# Mutational analysis of a minibinder against an Arm DNA-binding domain

The target is an Arm DNA-binding domain-containing protein from Bacteroidota.

Target sequence: MKTQNCTFGVIFYLKKQKTTAQGTAPIYARVTVNGKRTEISVKRSVAVLGWDAKKGLAKGSREETAELNRFLARFKAKIIDAYQELVLSGNTVDGAVIRERVTGSAQSGRTLGSLELQLKSGDFLCC

Starting binder: QQQLQQQFQQMQQIYYNHLQNLQQLKQMYKEFQKNDNGDGSKETLKEYQEELQIQEARYERTKKAYEELKKALA

Co-folded model of the target and the binder:
């Protein structure tokens, strides 16, 4: 039995099986908690050729790329803060719970897509 | 005692992930600045700076929590 192996990681990747005719693919976050993987849709897409898989971000210095990469940094921070909240409250930490808190699906009576999700997570994290 | 040690390890992971996220954002800002020939978007640079401030605050908050747990285990 392995002892004290408390691991947590977040990476971004493309679901290339969903690549469009224009060569774009949706971005997902993979959240790993103690070896168990959970995926979360970022609800953004990017050209497959413009993606740096090693870094988990978009390549280049165009303004649109800069905005996307800043959004990814915010999204990752939301995931980390959800993990931290579960840890500090003494609750069992589970990737599915993190996904629910980041996406706000339990609160989705009126969903306006990723913008509303970002605002919920931003308010949550600012506290 | 065992629960406190587990929390410390978890906070260590949180601390590392926030630090890594901040460092990556700093590197992206540095690279964007380098490619800006003075005609670059001031709005984009301002947005980077604002995001850096937000992520720095997150990092500092996490660092304080981590250091407090470290003291409690010492």
């Amino acid at each position: 039995m392995k002892t004290q192996n408390c691991t947590f990681g977040v990476i971004f990747y493309l679901k290339k099986q969903k690549t469009t005719a224009q060569g774009t693919a949706p971005i997902y976050a993979r959240v790993t908690v103690n070896g168990k993987r959970t995926e979360i849709s970022v609800k953004r897409s990017v050209a497959v050729l413009g993606w740096d898989a090693k870094k988990g971000l978009a390549k280049g210095s165009r303004e649109e790329t800069a905005e996307l990469n800043r959004f990814l940094a915010r999204f990752k921070a939301k995931i980390i803060d959800a993990y931290q909240e579960l840890v500090l409250s003494g609750n069992t930490v589970d990737g599915a719970v993190i996904r629910e808190r980041v996406t706000g699906s339990a609160q989705s009576g009126r969903t306006l897509g990723s913008l509303e999700l970002q605002l919920k997570s931003g308010d949550f994290l600012c506290c | 005692q065992q629960q406190l040690q587990q929390q410390f390890q978890q906070m260590q992971q949180i601390y590392y992930n926030h630090l890594q996220n901040l460092q990556q954002l700093k590197q992206m800002y540095k690279e964007f600045q380098k490619n800006d020939n003075g005609d670059g978007s001031k709005e984009t640079l301002k947005e980077y700076q604002e995001e850096l401030q937000i992520q720095e605050a997150r990092y500092e908050r996490t660092k304080k929590a981590y250091e407090e747990l470290k003291k409690a285990l010492a």

All structures and changes in binding described here are computed predictions, not measurements.

## 1. F32L/S41F/Y48Q/E51I

F32L/S41F/Y48Q/E51I comes out behind the starting design in the prediction. The binder docks differently, with its residue 32 moving from target Ser61 and Ala66 to Leu57 and Asn69. It also gives up Ser41's hydrogen bond to target Glu63, Tyr48's packing and Glu51's salt bridge to target Arg74, losses that together may explain the rearrangement.

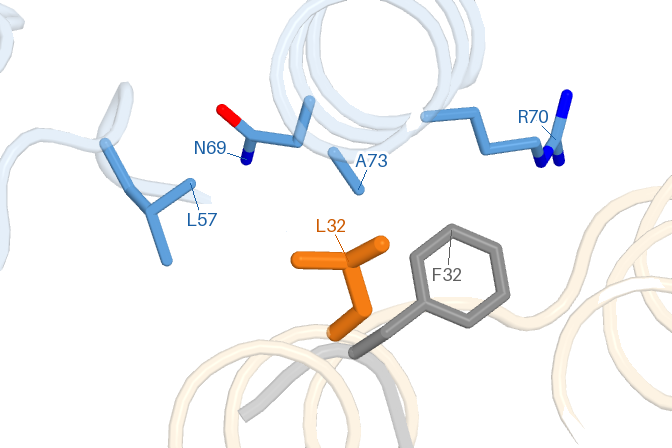
F32L near target Leu57, Asn69, Arg70 and Ala73, with the old binder overlaid on the new pose (old side chain gray, new orange, target blue). Dashes in these pictures mark polar contacts in a single prediction; the text goes by what most predictions agree on, which may be fewer bonds.

## 2. M11N/E47A

M11N/E47A is predicted to strengthen binding and becomes the incumbent, the best design so far. Binder residue 11 loses its packing on target Leu88, while Ala47 still rests on target Arg70 without the former salt bridge. These losses do not explain the gain, although binder Thr44 now hydrogen-bonds to target Glu63 and binder Gln13 reaches target Phe8.

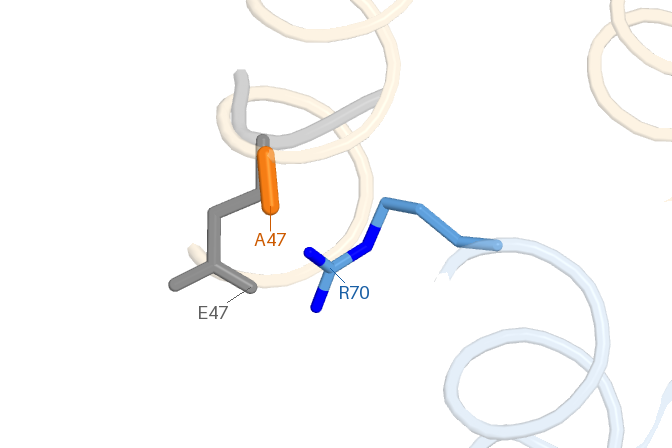
E47A beside target Arg70, with the old binder overlaid on the new pose.

## 3. Q10R/F32D

Q10R/F32D is predicted to be highly damaging. In the binder's first helix, Arg10 keeps target Cys6 and Val87 but loses Tyr83. Binder Phe32 lay against target Glu63 and Ala66, whereas Asp32 meets only Ser61. A small carboxylate is probably a poor substitute for a ring beside an acidic residue.

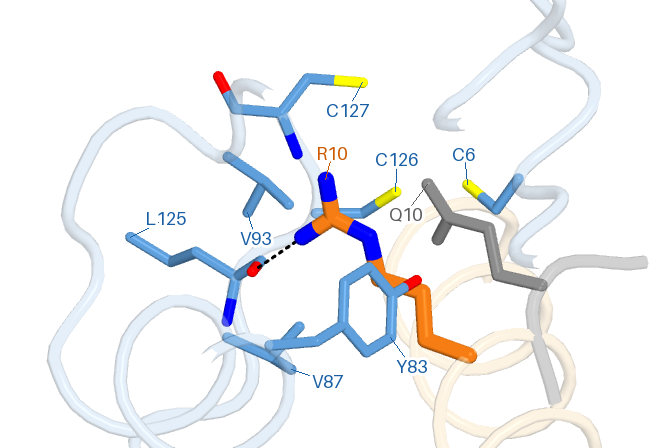
Q10R with target Cys6, Tyr83 and Val87.

## 4. F32Y/Y48N

With F32Y/Y48N, the binder is less likely to bind, by the model. Its Tyr32 retains target Ala66, but its Asn48 offers only a hydrogen bond to target Arg70, where tyrosine covered both Ala66 and Arg70. The pose shifts and binder Thr44 loses its bond to target Glu63, perhaps because the neighbouring ring is gone.

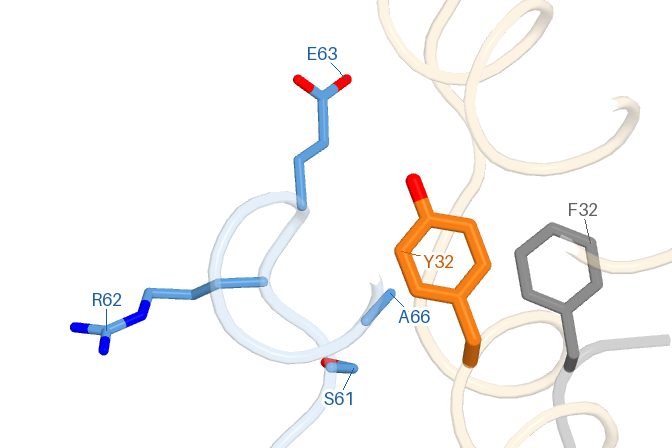
F32Y with target Ser61, Arg62, Glu63 and Ala66.

## 5. Q13N/L25R/S41G

Q13N/L25R/S41G falls far behind the incumbent in the prediction. Binder Asn13 gains hydrogen bonds to target Tyr83 and the Cys6 backbone, and binder Gly41 gives up only a marginal contact. Binder Arg25, however, puts a positive charge next to target Arg70. Repulsion there may drive the accompanying shift in pose.

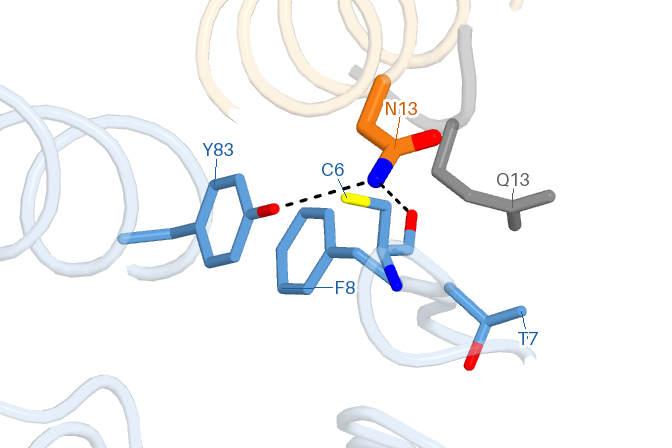
Q13N with target Cys6, Thr7, Phe8 and Tyr83.

## 6. I14S/H18L/T44F/R58N

I14S/H18L/T44F/R58N is predicted to weaken binding severely, and no reliable complex emerges. The binder loses Ile14, which packed on target Tyr83 and Gln84, along with His18 and Arg58, both polar partners of target Asp81. Its Phe44 also lacks the hydroxyl that bonded to target Glu63 and Glu67. Any of these could matter.

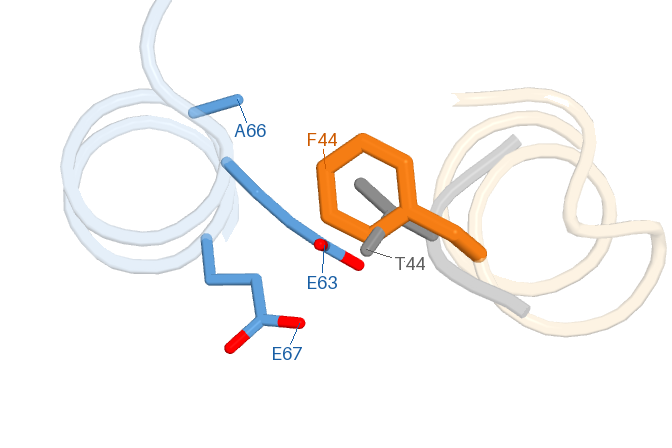
T44F, overlaid on the earlier pose, with target Glu63, Ala66 and Glu67.

## 7. Q13E/N21Y

The model rates Q13E/N21Y much less likely to bind, and its placement is uncertain. Binder Asn21 hydrogen-bonded to the backbone of target Ala73 and packed on Lys76, a site that may be too tight for tyrosine. Binder Glu13 also introduces charge where glutamine lay on target Thr7 and Phe8.

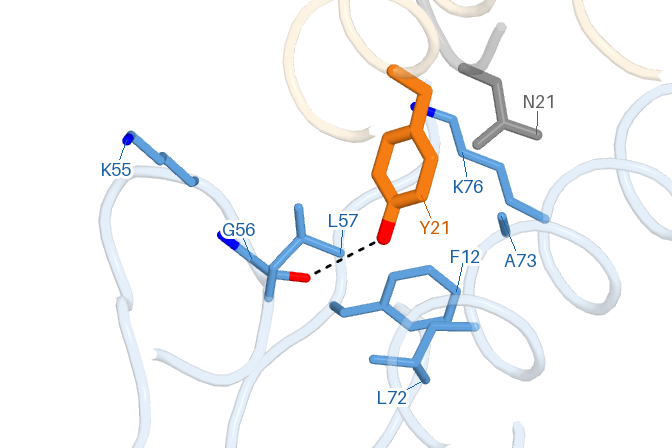
N21Y with target Leu57, Leu72, Ala73 and Lys76.

## 8. I14V/M28L/S41G

I14V/M28L/S41G comes out ahead in the prediction and is carried forward. Binder Val14 keeps target Tyr83 and Gln84, binder Leu28 keeps target Leu57 and Asn69, and loop residue Gly41 stays peripheral. Packing appears between binder Gln24 and target Leu57, and between binder Thr44 and target Glu67. The slightly more compact side chains may let the helices settle better.

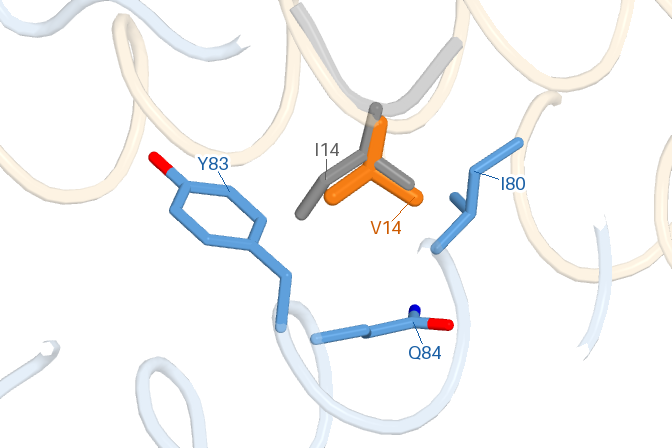
I14V with target Ile80, Tyr83 and Gln84.

## 9. T44S/R58Y/L69F

T44S/R58Y/L69F is predicted to be very harmful, leaving no dependable pose. In the second binder helix, Ser44 lacks the methyl group of a threonine that packed on target Glu63 and Glu67, and Tyr58 cannot form arginine's salt bridge with target Asp81. Binder Leu69 had no stable contact to lose. The cause is unresolved.

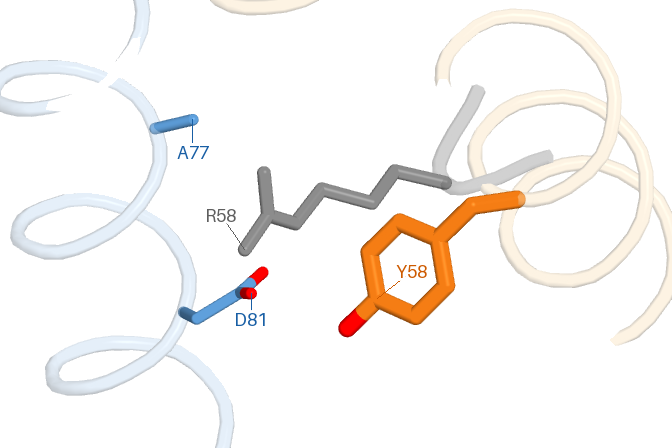
R58Y, overlaid on the earlier pose, with target Ala77 and Asp81.

## 10. Q13R/L28Y/A47K/E51Q

The prediction puts Q13R/L28Y/A47K/E51Q far behind. The binder adopts another pose, in which its Arg13 only grazes target Thr7 and its Tyr28 sits on target Ala73 and Lys76, away from Leu57. Binder residues 47 and 51 abandon target Arg70 and Arg74. Adding a positive charge and removing a negative one plausibly disfavors that basic patch.

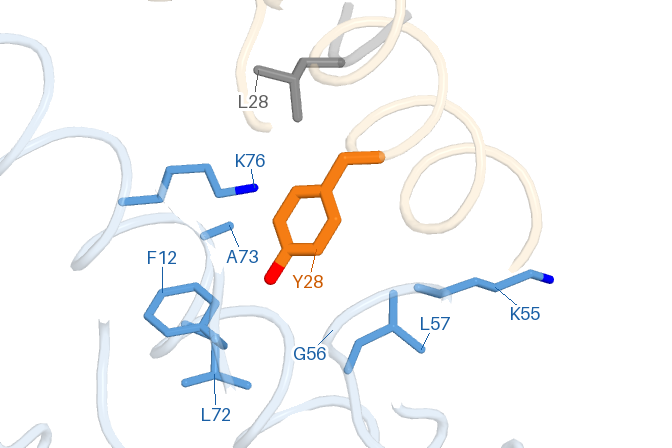
L28Y near target Leu57, Ala73 and Lys76, with the old binder overlaid on the new pose.

## 11. T44S/Y48F

T44S/Y48F is predicted to weaken binding. Binder Ser44 loses the hydrogen bonds to target Glu63 and Glu67 despite keeping a hydroxyl, which suggests that threonine's branch helps position that group. Binder Phe48 still covers target Ala66 and Arg70 but cannot bond to the Ala66 backbone.

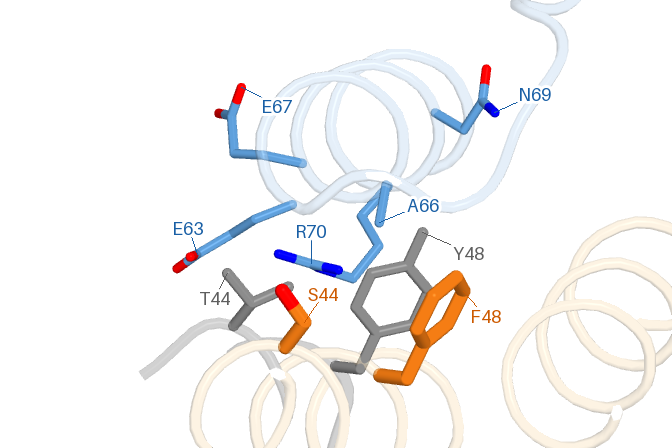
T44S/Y48F with target Glu63, Ala66, Glu67 and Arg70.

## 12. L28F/T44V/A47I/Y48L

L28F/T44V/A47I/Y48L is far less likely to bind, by the model, which finds no convincing arrangement. Binder Val44 and Leu48 lack the hydroxyls that engaged the target's Glu63–Glu67 stretch, while binder Phe28 and Ile47 add bulk at sites facing target Leu57 and Arg70. Extra hydrophobicity seems unable to replace polar complementarity here.

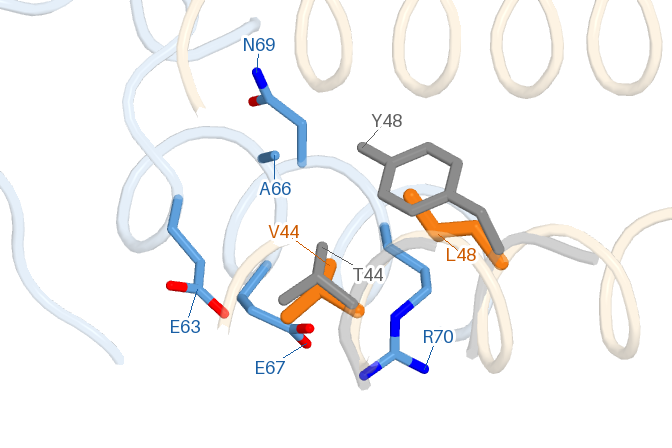
T44V/Y48L, overlaid on the earlier pose, with target Glu63, Ala66, Glu67 and Arg70.

## 13. D36N/R58Y/A65I/L69F

D36N/R58Y/A65I/L69F is predicted to be advantageous and becomes the incumbent. Three previously unengaged binder positions make contact: loop residue Asn36 hydrogen-bonds to the backbone of target Ser61, and Ile65 and Phe69 pack on target Leu88. Binder Tyr58 keeps target Ala77 and Asp81, forgoes the salt bridge and reaches Leu115. The wider nonpolar interface may outweigh several lost hydrogen bonds.

Design 9 also contained R58Y/L69F, so its deficit may reflect T44S or the absence of D36N/A65I.

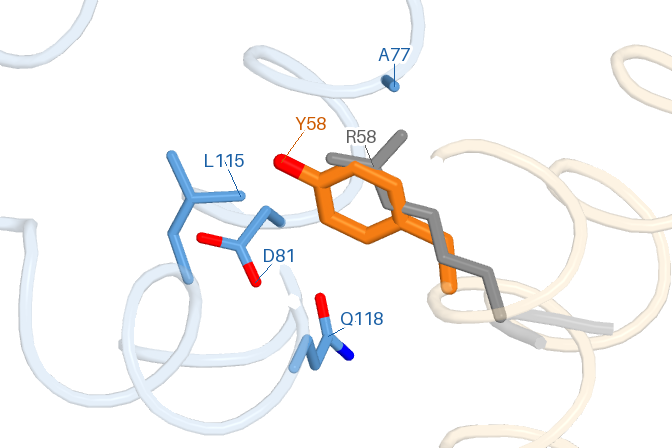
R58Y with target Ala77, Asp81, Leu115 and Gln118.

## 14. Q6I/Q9H

Q6I/Q9H is predicted to be harmless but offers no clear gain, so the incumbent stays. Near the binder's N-terminus, Ile6 packs on target Cys6 as glutamine did, and His9 exchanges a hydrogen bond to the Cys6 backbone for packing. This edge of the interface appears permissive.

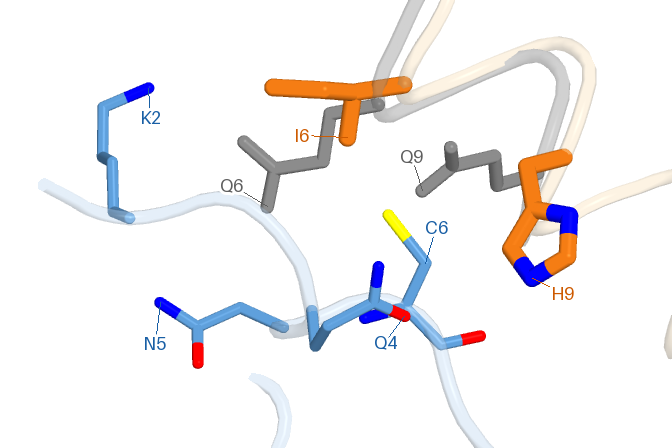
Q6I/Q9H with target Gln4, Asn5 and Cys6.

## 15. Q6V/Q9M/I65K

Q6V/Q9M/I65K comes out about level in the prediction and is not adopted. Binder Val6 only brushes target Cys6, while binder Met9 packs on it in place of the backbone hydrogen bond. Binder Lys65 maintains contact with target Leu88, presumably through its aliphatic stem.

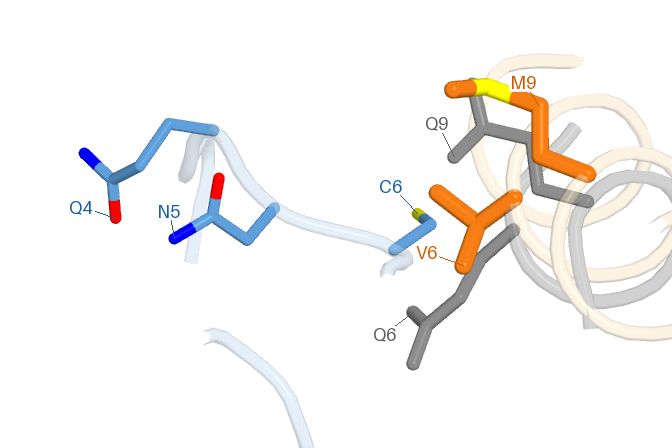
Q6V/Q9M with target Gln4, Asn5 and Cys6.

## 16. V14L/N17K/I54H

V14L/N17K/I54H is predicted to be strongly damaging. Binder Leu14 adds target Phe8 to its partners, but binder Lys17 loses target Ile80 while preserving the bond to the Phe8 backbone. Binder His54 gives up isoleucine's packing on target Arg74. Lost packing and a new charge beside nonpolar residues may both contribute.

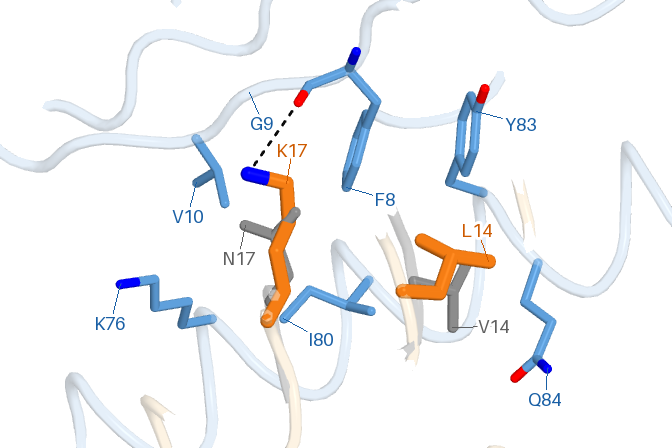
V14L/N17K with target Phe8, Lys76, Ile80 and Tyr83.

## 17. V14A/E51K

V14A/E51K is predicted to be severely harmful, with no trustworthy pose. Binder Ala14 is probably too small to span target Ile80, Tyr83 and Gln84 as valine did. Binder Lys51 replaces the salt-bridge partner of target Arg74 with a like charge. The two effects cannot be separated.

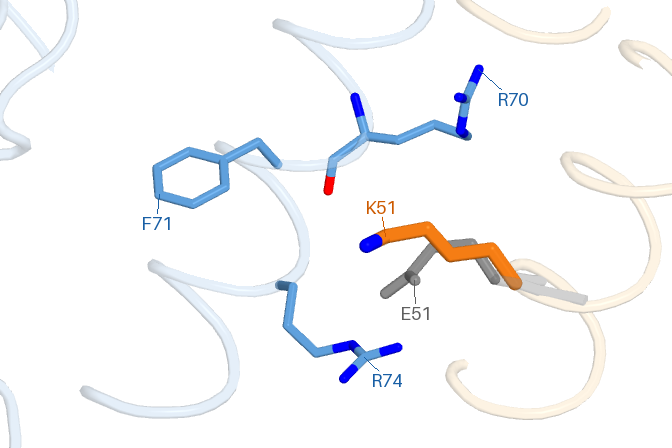
E51K, overlaid on the earlier pose, with target Arg70, Phe71 and Arg74.

## Final design and interface preferences

Design 13 is the best overall. It carries M11N/I14V/M28L/D36N/S41G/E47A/R58Y/A65I/L69F and comes out far ahead of the start in the prediction, with a confidently modelled interface.

Final binder: QQQLQQQFQQNQQVYYNHLQNLQQLKQLYKEFQKNNNGDGGKETLKAYQEELQIQEAYYERTKKIYEEFKKALA

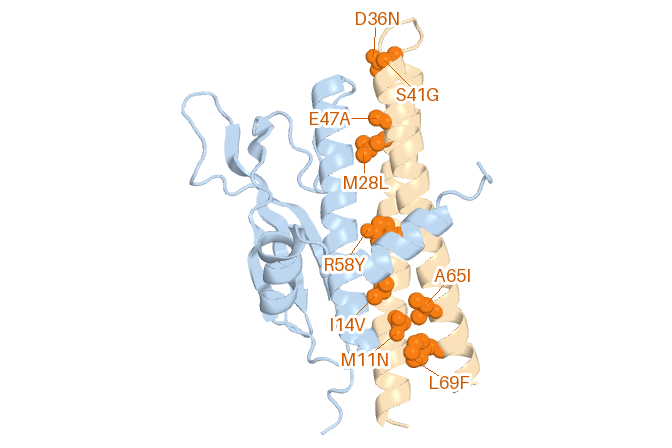
The final complex, with the target pale blue, the binder pale orange and side chains that differ from the start as orange spheres.

Mutations were tested in groups, so individual preferences are inferences. Along the first binder helix, the predictions favor a branched aliphatic Val14 against target Ile80, Tyr83 and Gln84, with small amides at 17 and 21 bonding to the target backbone at Phe8 and Ala73. They also favor binder Leu28 on target Leu57, aromatic Phe32 on target Ala66, and a neutral loop Asn36 at target Ser61.

Along the second helix, they favor binder Thr44 at target Glu63, Tyr48 over target Ala66 and Arg70, and acidic Glu51 opposite target Arg74. Binder Tyr58, Ile65 and Phe69 extend the packing to target Leu115 and Leu88, although position 65 tolerates lysine, and positions 6 and 9 accept varied side chains.

The predictions disfavor positive charges facing target Arg70 and Arg74, very small residues at binder position 14, a bulky ring at 21, aspartate at 32, and replacement of Thr44 or Tyr48.